# Fitting a minibinder to a strand and loop surface of a DUF538 protein

A surface that mixes charged side chains, greasy loops and exposed backbone poses a chemical problem: a binder must cover the nonpolar parts while compensating any polar group that it strips of water. The site studied here, on a DUF538 family protein from land plants (Embryophyta), was such a surface. All structures and effects on binding were computed rather than measured.

Target sequence: MAEKEGAILKKGHEEGLKMAISLLQKFELPQGLLPLANVVEVGFVESTGYMWIVQQKKVEHQFKMISKLVSYDTEVKGYVEKGRIKKLKGVKAKELMLWPPVSEITADSPAGKIHFKSLAGITKSFPVEAFAAGQ

Starting minibinder, 77 residues: NNISKIIKKELIKEAAVVIKKLRKVEKKFAEKNPDGEYDPYAFDEVLEEIKESDSLEEIRKIIRDYKTEYKIYLLLQ

This is the structural model for those sequences.
């Protein structure tokens, strides 16, 4: 509630998806990182970097290059900055038949890697190509 | 209300216990996986988030997520 004050808000799938892609581009994050299906709204607070995305249904997406199944809840939110999403909520990556949450995503452009940090702080790294648009 | 505050206090204690267990298991896991890195401060940030939350449902969800992570690390031992 207070986190959303002063937000730029786009409603509907077309406008919401455009804004989500624009935010990923602006902050130098791969466009395929958030494979949103039916966007209801996207909000962004420029002063804090707070972003939230509401979609109609949970999305489960397999990143084929790395054989990882990732789920995106009906609300995905976090704080976006150059090459990073912090305090991420609503994203989980399947491991050993369980769904641990992803708390942070970092782009490492020199290394060509994307780093996923779990809630417990363990980091796993993957090639950036796995998250290209359309993957 | 007073009941919600009492329950929240108990949930904070439960979270602290789970976090303490997870830190021990995570350390063993990190030693066996040389390309694995961990942030020792991640738990402090989340514990602070729990203390600031007004939603018992959110707090319970966070605790379940930590318990899930604990189970994963035990299975990877």
């Amino acid at each position: 509630m207070a986190e959303k004050e002063g937000a730029i808000l786009k409603k509907g799938h077309e406008e919401g998806l455009k804004m989500a892609i624009s935010l990923l581009q602006k902050f130098e994050l791969p466009q395929g990182l958030l494979p949103l299906a039916n966007v209801v709204e996207v909000g962004f607070v420029e002063s804090t970097g707070y972003m939230w995305i509401v979609q109609q249904k949970k999305v489960e997406h397999q990143f084929k290059m790395i054989s990882k199944l990732v789920s995106y809840d009906t609300e995905v939110k976090g704080y976006v900055e150059k090459g990073r999403i912090k305090k991420l909520k609503g994203v989980k990556a399947k491991e050993l038949m369980l769904w641990p949450p992803v708390s942070e995503i970092t782009a490492d452009s020199p290394a060509g890697k994307i780093h996923f940090k779990s809630l417990a702080g363990i980091t796993k790294s993957f090639p950036v190509e796995a998250f290209a648009a359309g993957q | 209300n007073n009941i919600s505050k009492i329950i929240k206090k108990e949930l904070i204690k439960e979270a602290a216990v789970v976090i303490k267990k997870l830190r021990k298991v995570e350390k063993k896991f990190a030693e066996k996986n040389p390309d694995g890195e961990y942030d020792p401060y991640a738990f402090d940030e989340v514990l602070e988030e729990i203390k600031e939350s007004d939603s018992l449902e959110e707090i319970r969800k966070i605790i379940r997520d930590y318990k899930t992570e604990y189970k994963i690390y035990l299975l990877l031992q």

In the starting model, three binder helices and a short strand gathered around the target's Leu119, Ala120, Gly121 and Ile122. The third helix also reached the target loop running from Glu95 to Pro101. Each candidate was made from the best design so far.

## Glutamate 49 to tyrosine

Mutating glutamate 49 to tyrosine was expected to reduce affinity. Glu49, in the binder's second helix, had formed a salt bridge with target Lys89. The candidate could not be placed reliably on the target, but a neutral ring presumably forfeited that attraction.

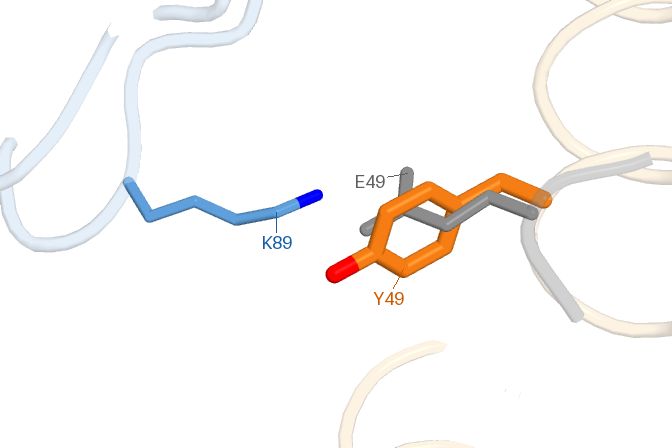
Glutamate 49 to tyrosine, overlaid on the earlier pose, with the old side chain gray, the new one orange and target Lys89 blue. Only one of the repeated predictions is pictured each time, with dashes for its possible hydrogen bonds; the discussion ignores those that don't recur across predictions.

## Glutamate 69 to arginine

Lower affinity was expected from glutamate 69 to arginine. From the third helix, Glu69 had hydrogen-bonded to target Ser118 and the backbone of Leu119 and Ala120. No dependable pose emerged, though arginine, a hydrogen-bond donor, seemed a poor substitute for an acceptor.

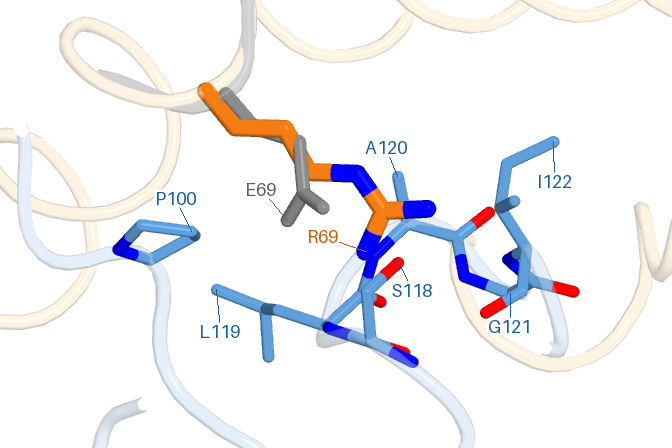
Glutamate 69 to arginine, overlaid on the earlier pose near target Pro100 and Ser118 to Ile122.

## Alanine 42 to glutamine and glutamate 49 to glutamine

Together, alanine 42 to glutamine and glutamate 49 to glutamine were expected to reduce affinity. Ala42, in the second helix, had only grazed target Leu119, Ala120 and Gly121. Neutralizing the partner of target Lys89 was a plausible cause, but the pose was uncertain and neither mutation was tested alone.

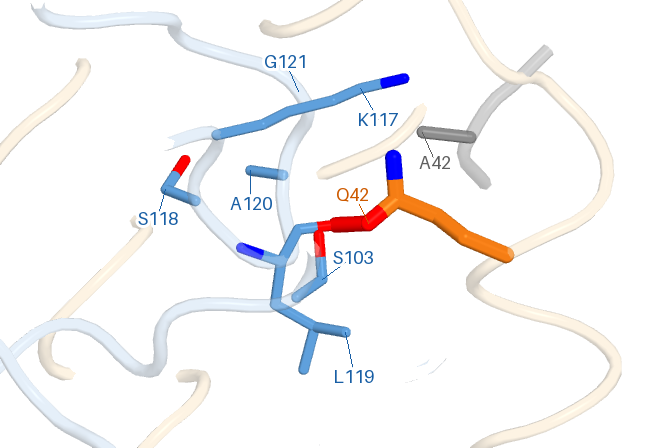
Alanine 42 to glutamine, with target Ser103 and Lys117 to Gly121.

## Glutamate 49 to leucine

With glutamate 49 to leucine, affinity was expected to fall. The binding geometry was unresolved, but leucine could offer target Lys89 no opposite charge. Aromatic, amide and aliphatic replacements had now all accompanied losses, suggesting that the charge mattered.

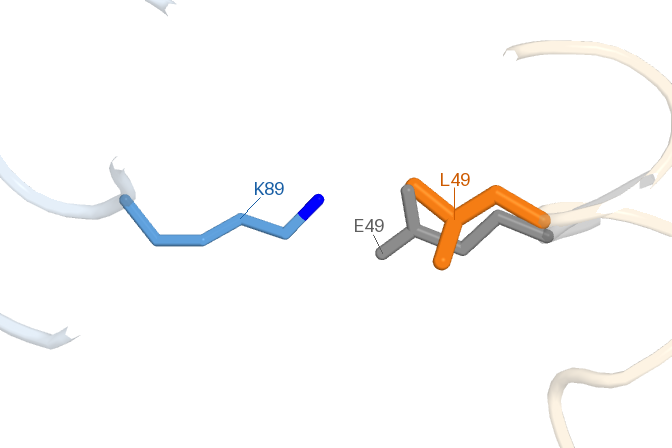
Glutamate 49 to leucine, overlaid on the earlier pose beside target Lys89.

## Glutamate 69 to methionine

Changing glutamate 69 to methionine was expected to reduce affinity. Methionine might have preserved glutamate's packing against target Ala120, but hardly its hydrogen bonds to that loop. Without a trustworthy pose, this remained an inference.

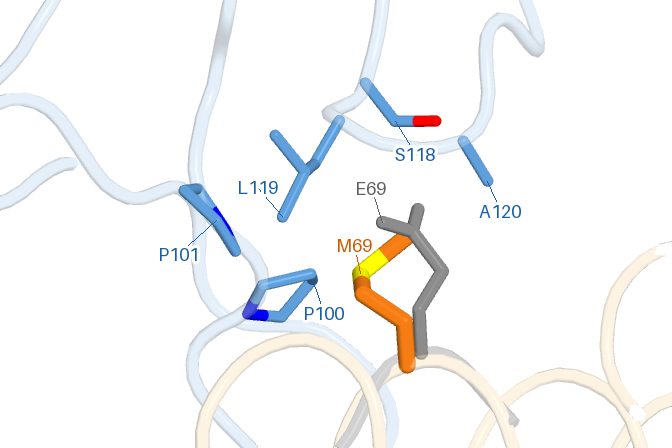
Glutamate 69 to methionine, overlaid on the earlier pose near target Pro100, Pro101 and Ser118 to Ala120.

## Tyrosine 66 to glutamate and threonine 68 to isoleucine

Reduced affinity was expected when tyrosine 66 to glutamate came with threonine 68 to isoleucine. In the third helix, Tyr66 had rested on target Leu119, and Thr68 on target Leu98. Putting a charge beside leucine may have been costly, but the paired mutations and an unsettled pose left the cause open.

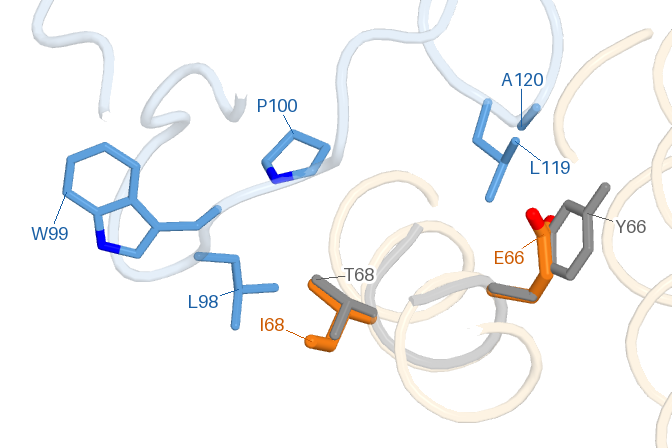
Tyrosine 66 to glutamate and threonine 68 to isoleucine, with target Leu98 to Pro100, Leu119 and Ala120.

## Glutamate 37 to leucine

Glutamate 37 to leucine was expected to leave affinity about the same. Glu37, in the binder's strand, had made a backbone hydrogen bond with target Thr123. Leucine could in principle do likewise, although the model was too uncertain to show it. The starting design stayed in place.

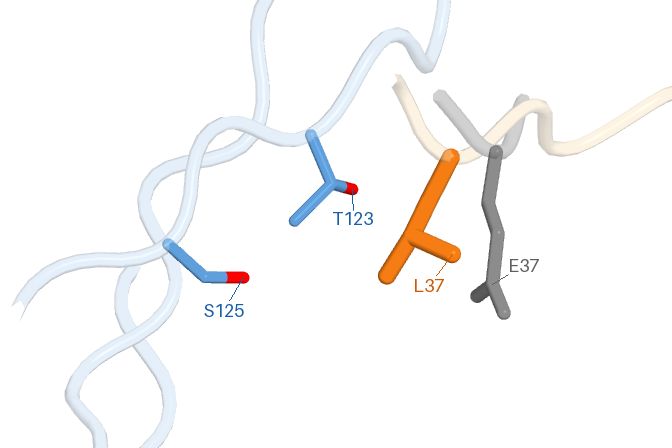
Glutamate 37 to leucine, with target Thr123 and Ser125.

## Alanine 42 to lysine

Mutating alanine 42 to lysine was expected to enhance affinity. Where alanine had scarcely reached the target, Lys42 hydrogen-bonded to the backbone of target Leu119, probably helped by its length and donor tip.

Elsewhere, binder Glu37 traded its backbone bond for a salt bridge with target Arg84, coming near the like charge of target Glu104. Binder Leu22 lost contact with target Ala120, and binder Asp39 lost its salt bridge to target Lys117. This candidate became the best design so far.

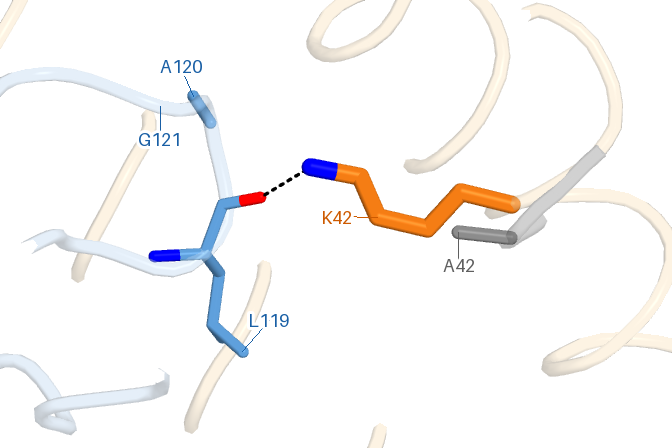
Alanine 42 to lysine near target Leu119 to Gly121, with the old binder overlaid on the new pose.

## Phenylalanine 29 to lysine and glutamate 69 to leucine

Combining phenylalanine 29 to lysine with glutamate 69 to leucine was expected to reduce affinity sharply. Phe29, in the first helix, had lain against target Gly121 and Ile122, while Glu69 had bonded to target Ser118 and Ala120. No reliable pose was found, and losing either role could have contributed.

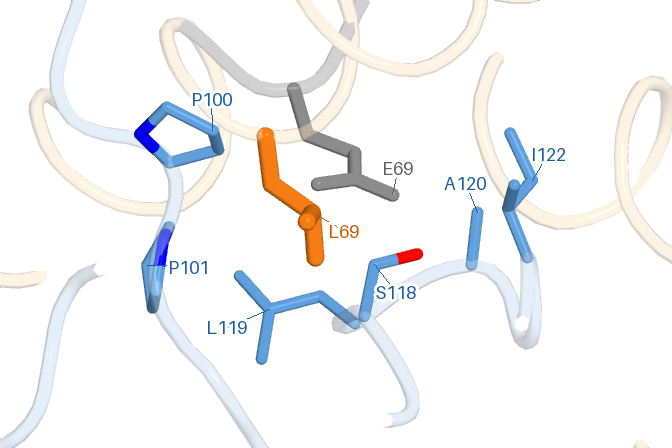
Glutamate 69 to leucine, overlaid on the earlier pose near target Pro100, Pro101, Ser118 to Ala120 and Ile122.

## Glycine 36 to valine

Glycine 36 to valine was expected to enhance affinity greatly. The glycine, in a binder loop, had made no lasting contact, whereas valine settled against target Ile122. It probably helped by burying nonpolar surface, and perhaps by stiffening the loop.

Binder Glu37 regained its backbone bond with target Thr123 and left target Arg84 and Glu104. Binder Leu22 returned to target Ala120, and binder Glu26 replaced Phe29 against target Ile122. Val36 was carried forward with Lys42.

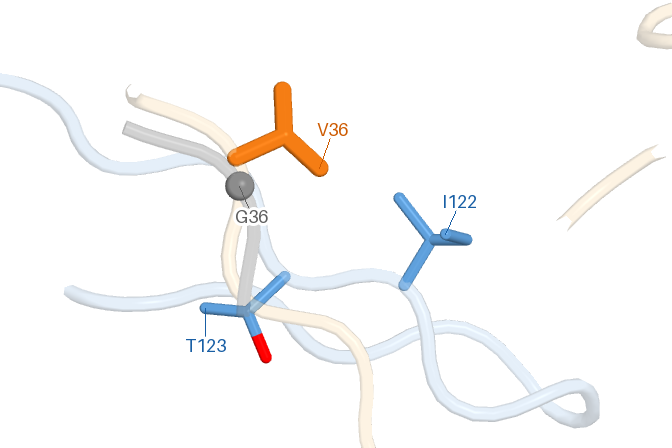
Glycine 36 to valine near target Ile122 and Thr123, with the old binder overlaid on the new pose.

## Tyrosine 66 to isoleucine

Affinity was expected to drop with tyrosine 66 to isoleucine. Tyr66 had by now covered target Leu119 and Ala120 and hydrogen-bonded to the Leu119 backbone. Isoleucine only brushed that leucine, suggesting that hydrophobicity could not replace tyrosine's reach and hydroxyl group.

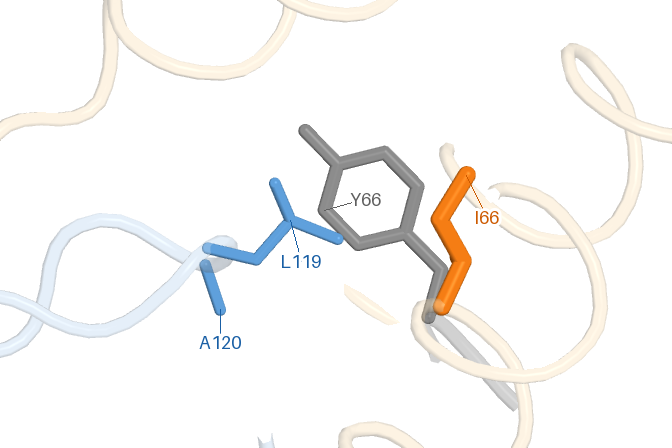
Tyrosine 66 to isoleucine, with target Leu119 and Ala120.

## Phenylalanine 43 to tyrosine

A large reduction in affinity was expected from phenylalanine 43 to tyrosine. Phe43, in the second helix, had pressed against target Ala120. The added hydroxyl may have lacked room or a polar partner, though no firm pose was available to check.

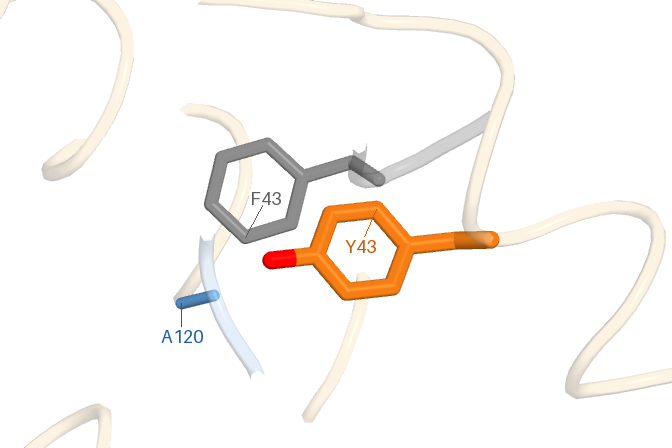
Phenylalanine 43 to tyrosine, with target Ala120.

## Glutamate 26 to tryptophan

Changing glutamate 26 to tryptophan was expected to reduce affinity substantially. Glu26, in the first helix, had touched target Ala120 and Ile122. The candidate's placement was uncertain, but the bulky indole may have crowded this part of the interface.

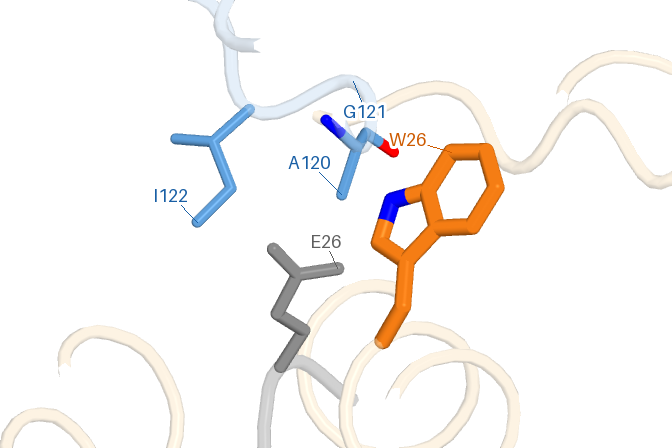
Glutamate 26 to tryptophan, with target Ala120 to Ile122.

## Glutamate 26 to alanine and isoleucine 72 to leucine

Glutamate 26 to alanine, paired with isoleucine 72 to leucine, was expected to enhance affinity. Ala26 only skimmed target Ile122, while Leu72, in the third helix, kept isoleucine's contacts with target Glu95, Leu98 and Pro100. Binder Phe29 regained target Ile122 and binder Val36 reached target Lys124, although binder Thr68 left target Pro100.

A smaller residue 26 may have let its neighbours settle, or leucine may have fitted better. Neither mutation was isolated, and both were carried forward.

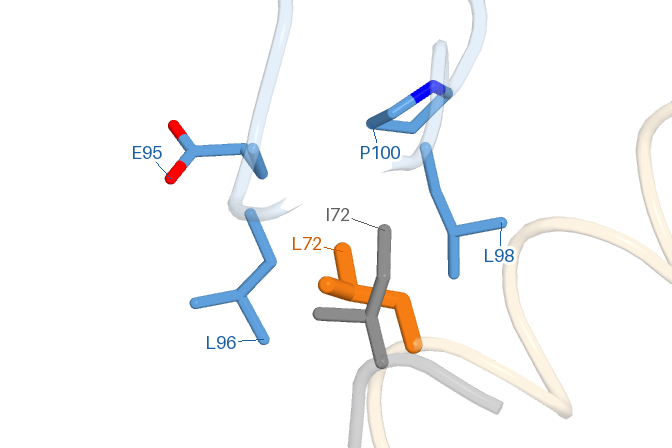
Isoleucine 72 to leucine, with target Glu95, Leu96, Leu98 and Pro100.

## Glutamate 37 to threonine

Little change in affinity was expected from glutamate 37 to threonine. The backbone bond with target Thr123 persisted, and a new contact between binder Ile62 and target Leu119 brought no evident benefit. The mutation was not kept.

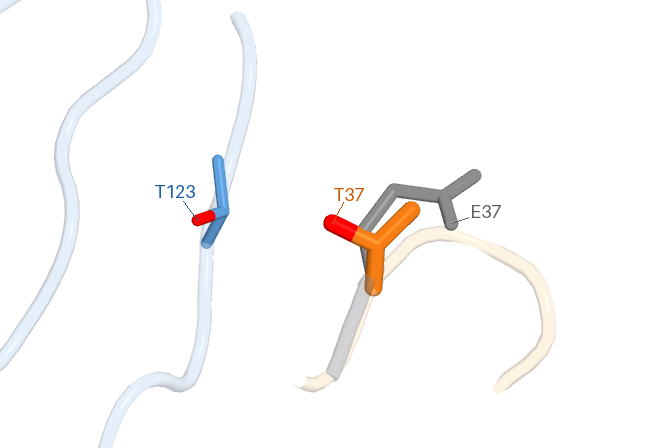
Glutamate 37 to threonine, with target Thr123.

## Glutamate 69 to valine

Mutating glutamate 69 to valine was expected to reduce affinity. Valine touched target Pro100 but gave up glutamate's packing on target Pro101 and Ala120 and its hydrogen bonds to Ser118, Leu119 and Ala120, the likeliest cost. Binder Lys42 shifted from target Ala120 to Leu119, while binder Val36 and Val46 lost target Lys124 and Leu119, respectively.

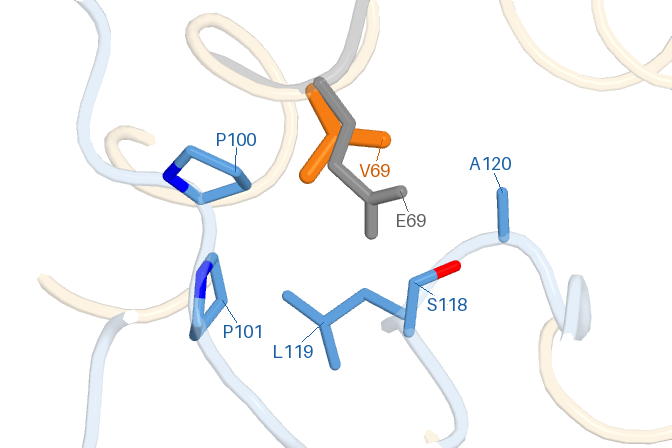
Glutamate 69 to valine, with target Pro100, Pro101 and Ser118 to Ala120.

## Glutamate 37 to glutamine

With glutamate 37 to glutamine, affinity was expected to hold roughly steady. The backbone bond with target Thr123 again survived, consistent with a position whose side chain mattered little. Glu37 was retained.

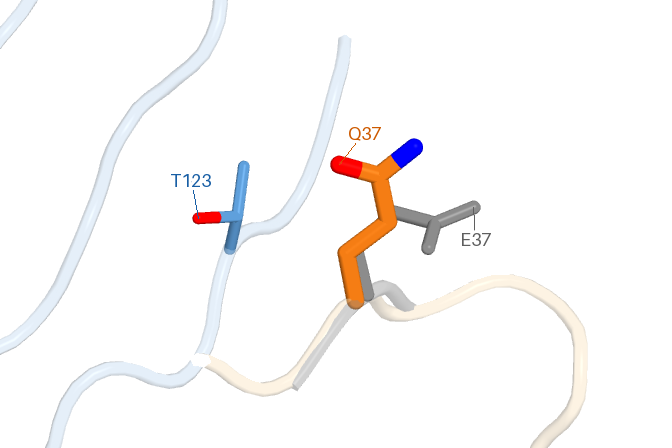
Glutamate 37 to glutamine, with target Thr123.

## Lysine 42 to glutamate and glutamate 49 to aspartate

Together, lysine 42 to glutamate and glutamate 49 to aspartate were expected to reduce affinity greatly. In the best design so far, Lys42 had formed a salt bridge with target Glu104. Glu42 faced that residue with a like charge, despite gaining a hydrogen bond to target Ser103 and a salt bridge to target Lys117. The shorter Asp49 no longer held target Lys89.

Binder Glu58 also lost its salt bridge with target Lys77, and binder Val36 and Val46 lost packing contacts. Repulsion and insufficient reach were both plausible causes, but could not be separated.

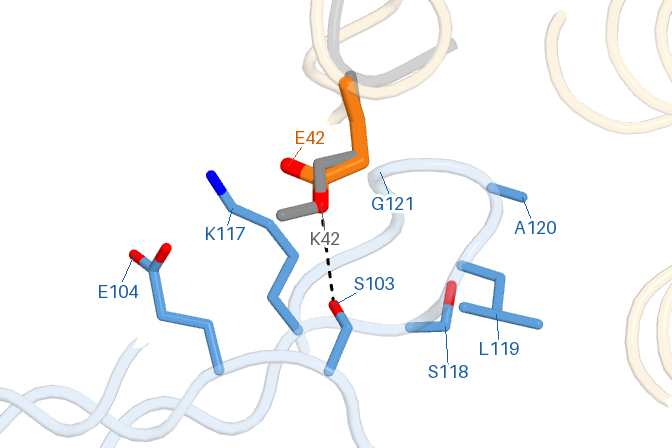
Lysine 42 to glutamate, with target Ser103, Glu104 and Lys117 to Gly121.

## Glutamate 69 to arginine, revisited

In this background, glutamate 69 to arginine was expected to reduce affinity severely. Once more, no credible pose emerged. Like the other replacements here, arginine lacked the carboxylate that apparently anchored the binder to target Ser118, Leu119 and Ala120.

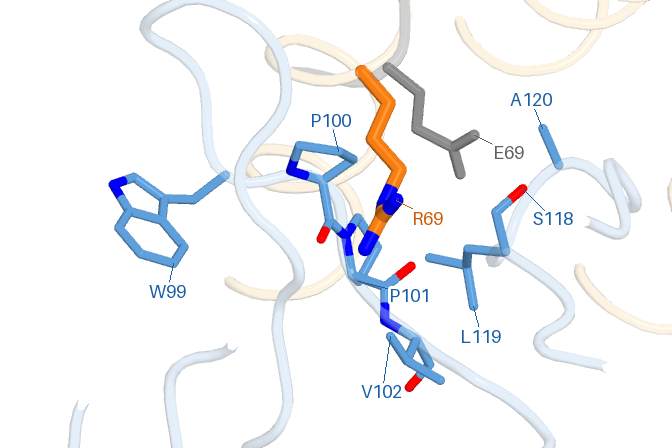
Glutamate 69 to arginine, overlaid on the earlier pose near target Trp99 to Val102 and Ser118 to Ala120.

## The resulting design

The best design overall combined glutamate 26 to alanine, glycine 36 to valine, alanine 42 to lysine and isoleucine 72 to leucine. It was expected to have far higher affinity than the start, and its interface was modelled with confidence.

Final sequence: NNISKIIKKELIKEAAVVIKKLRKVAKKFAEKNPDVEYDPYKFDEVLEEIKESDSLEEIRKIIRDYKTEYKLYLLLQ

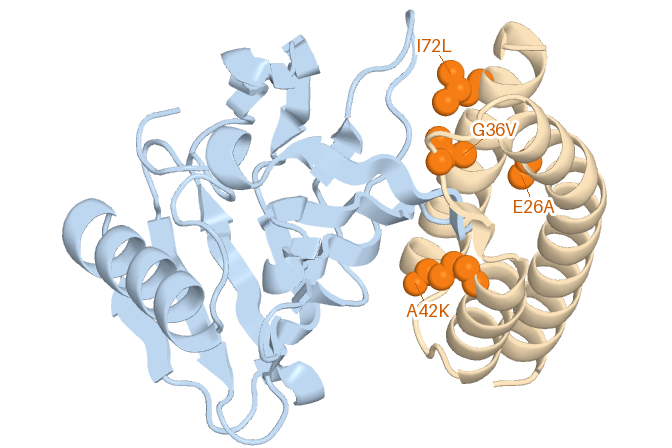
The final complex, with the target pale blue, the binder pale orange and side chains that differ from the start as orange spheres.

## What this target wanted from a binder

The predictions favored a binder that satisfied the backbone of the target's Leu119 and Ala120 loop and enclosed it in close nonpolar packing. Binder Glu69 and Tyr66 supplied the hydrogen bonds, Phe43 set a plain aromatic ring against target Ala120, and Val36 added a compact hydrophobic group beside target Ile122. A small residue at binder position 26 was favored in combination with Leu72, which lay against target Leu98 and Pro100.

Around this core, the models favored complementary charges with enough reach: binder Glu49 for target Lys89, and binder Lys42 near target Glu104. Binder position 37 paired through its backbone and tolerated every side chain tried. The predictions argued against replacing Glu69 or Glu49, trading Tyr66 for a shorter side chain, adding a hydroxyl to Phe43 or placing a bulky ring at position 26.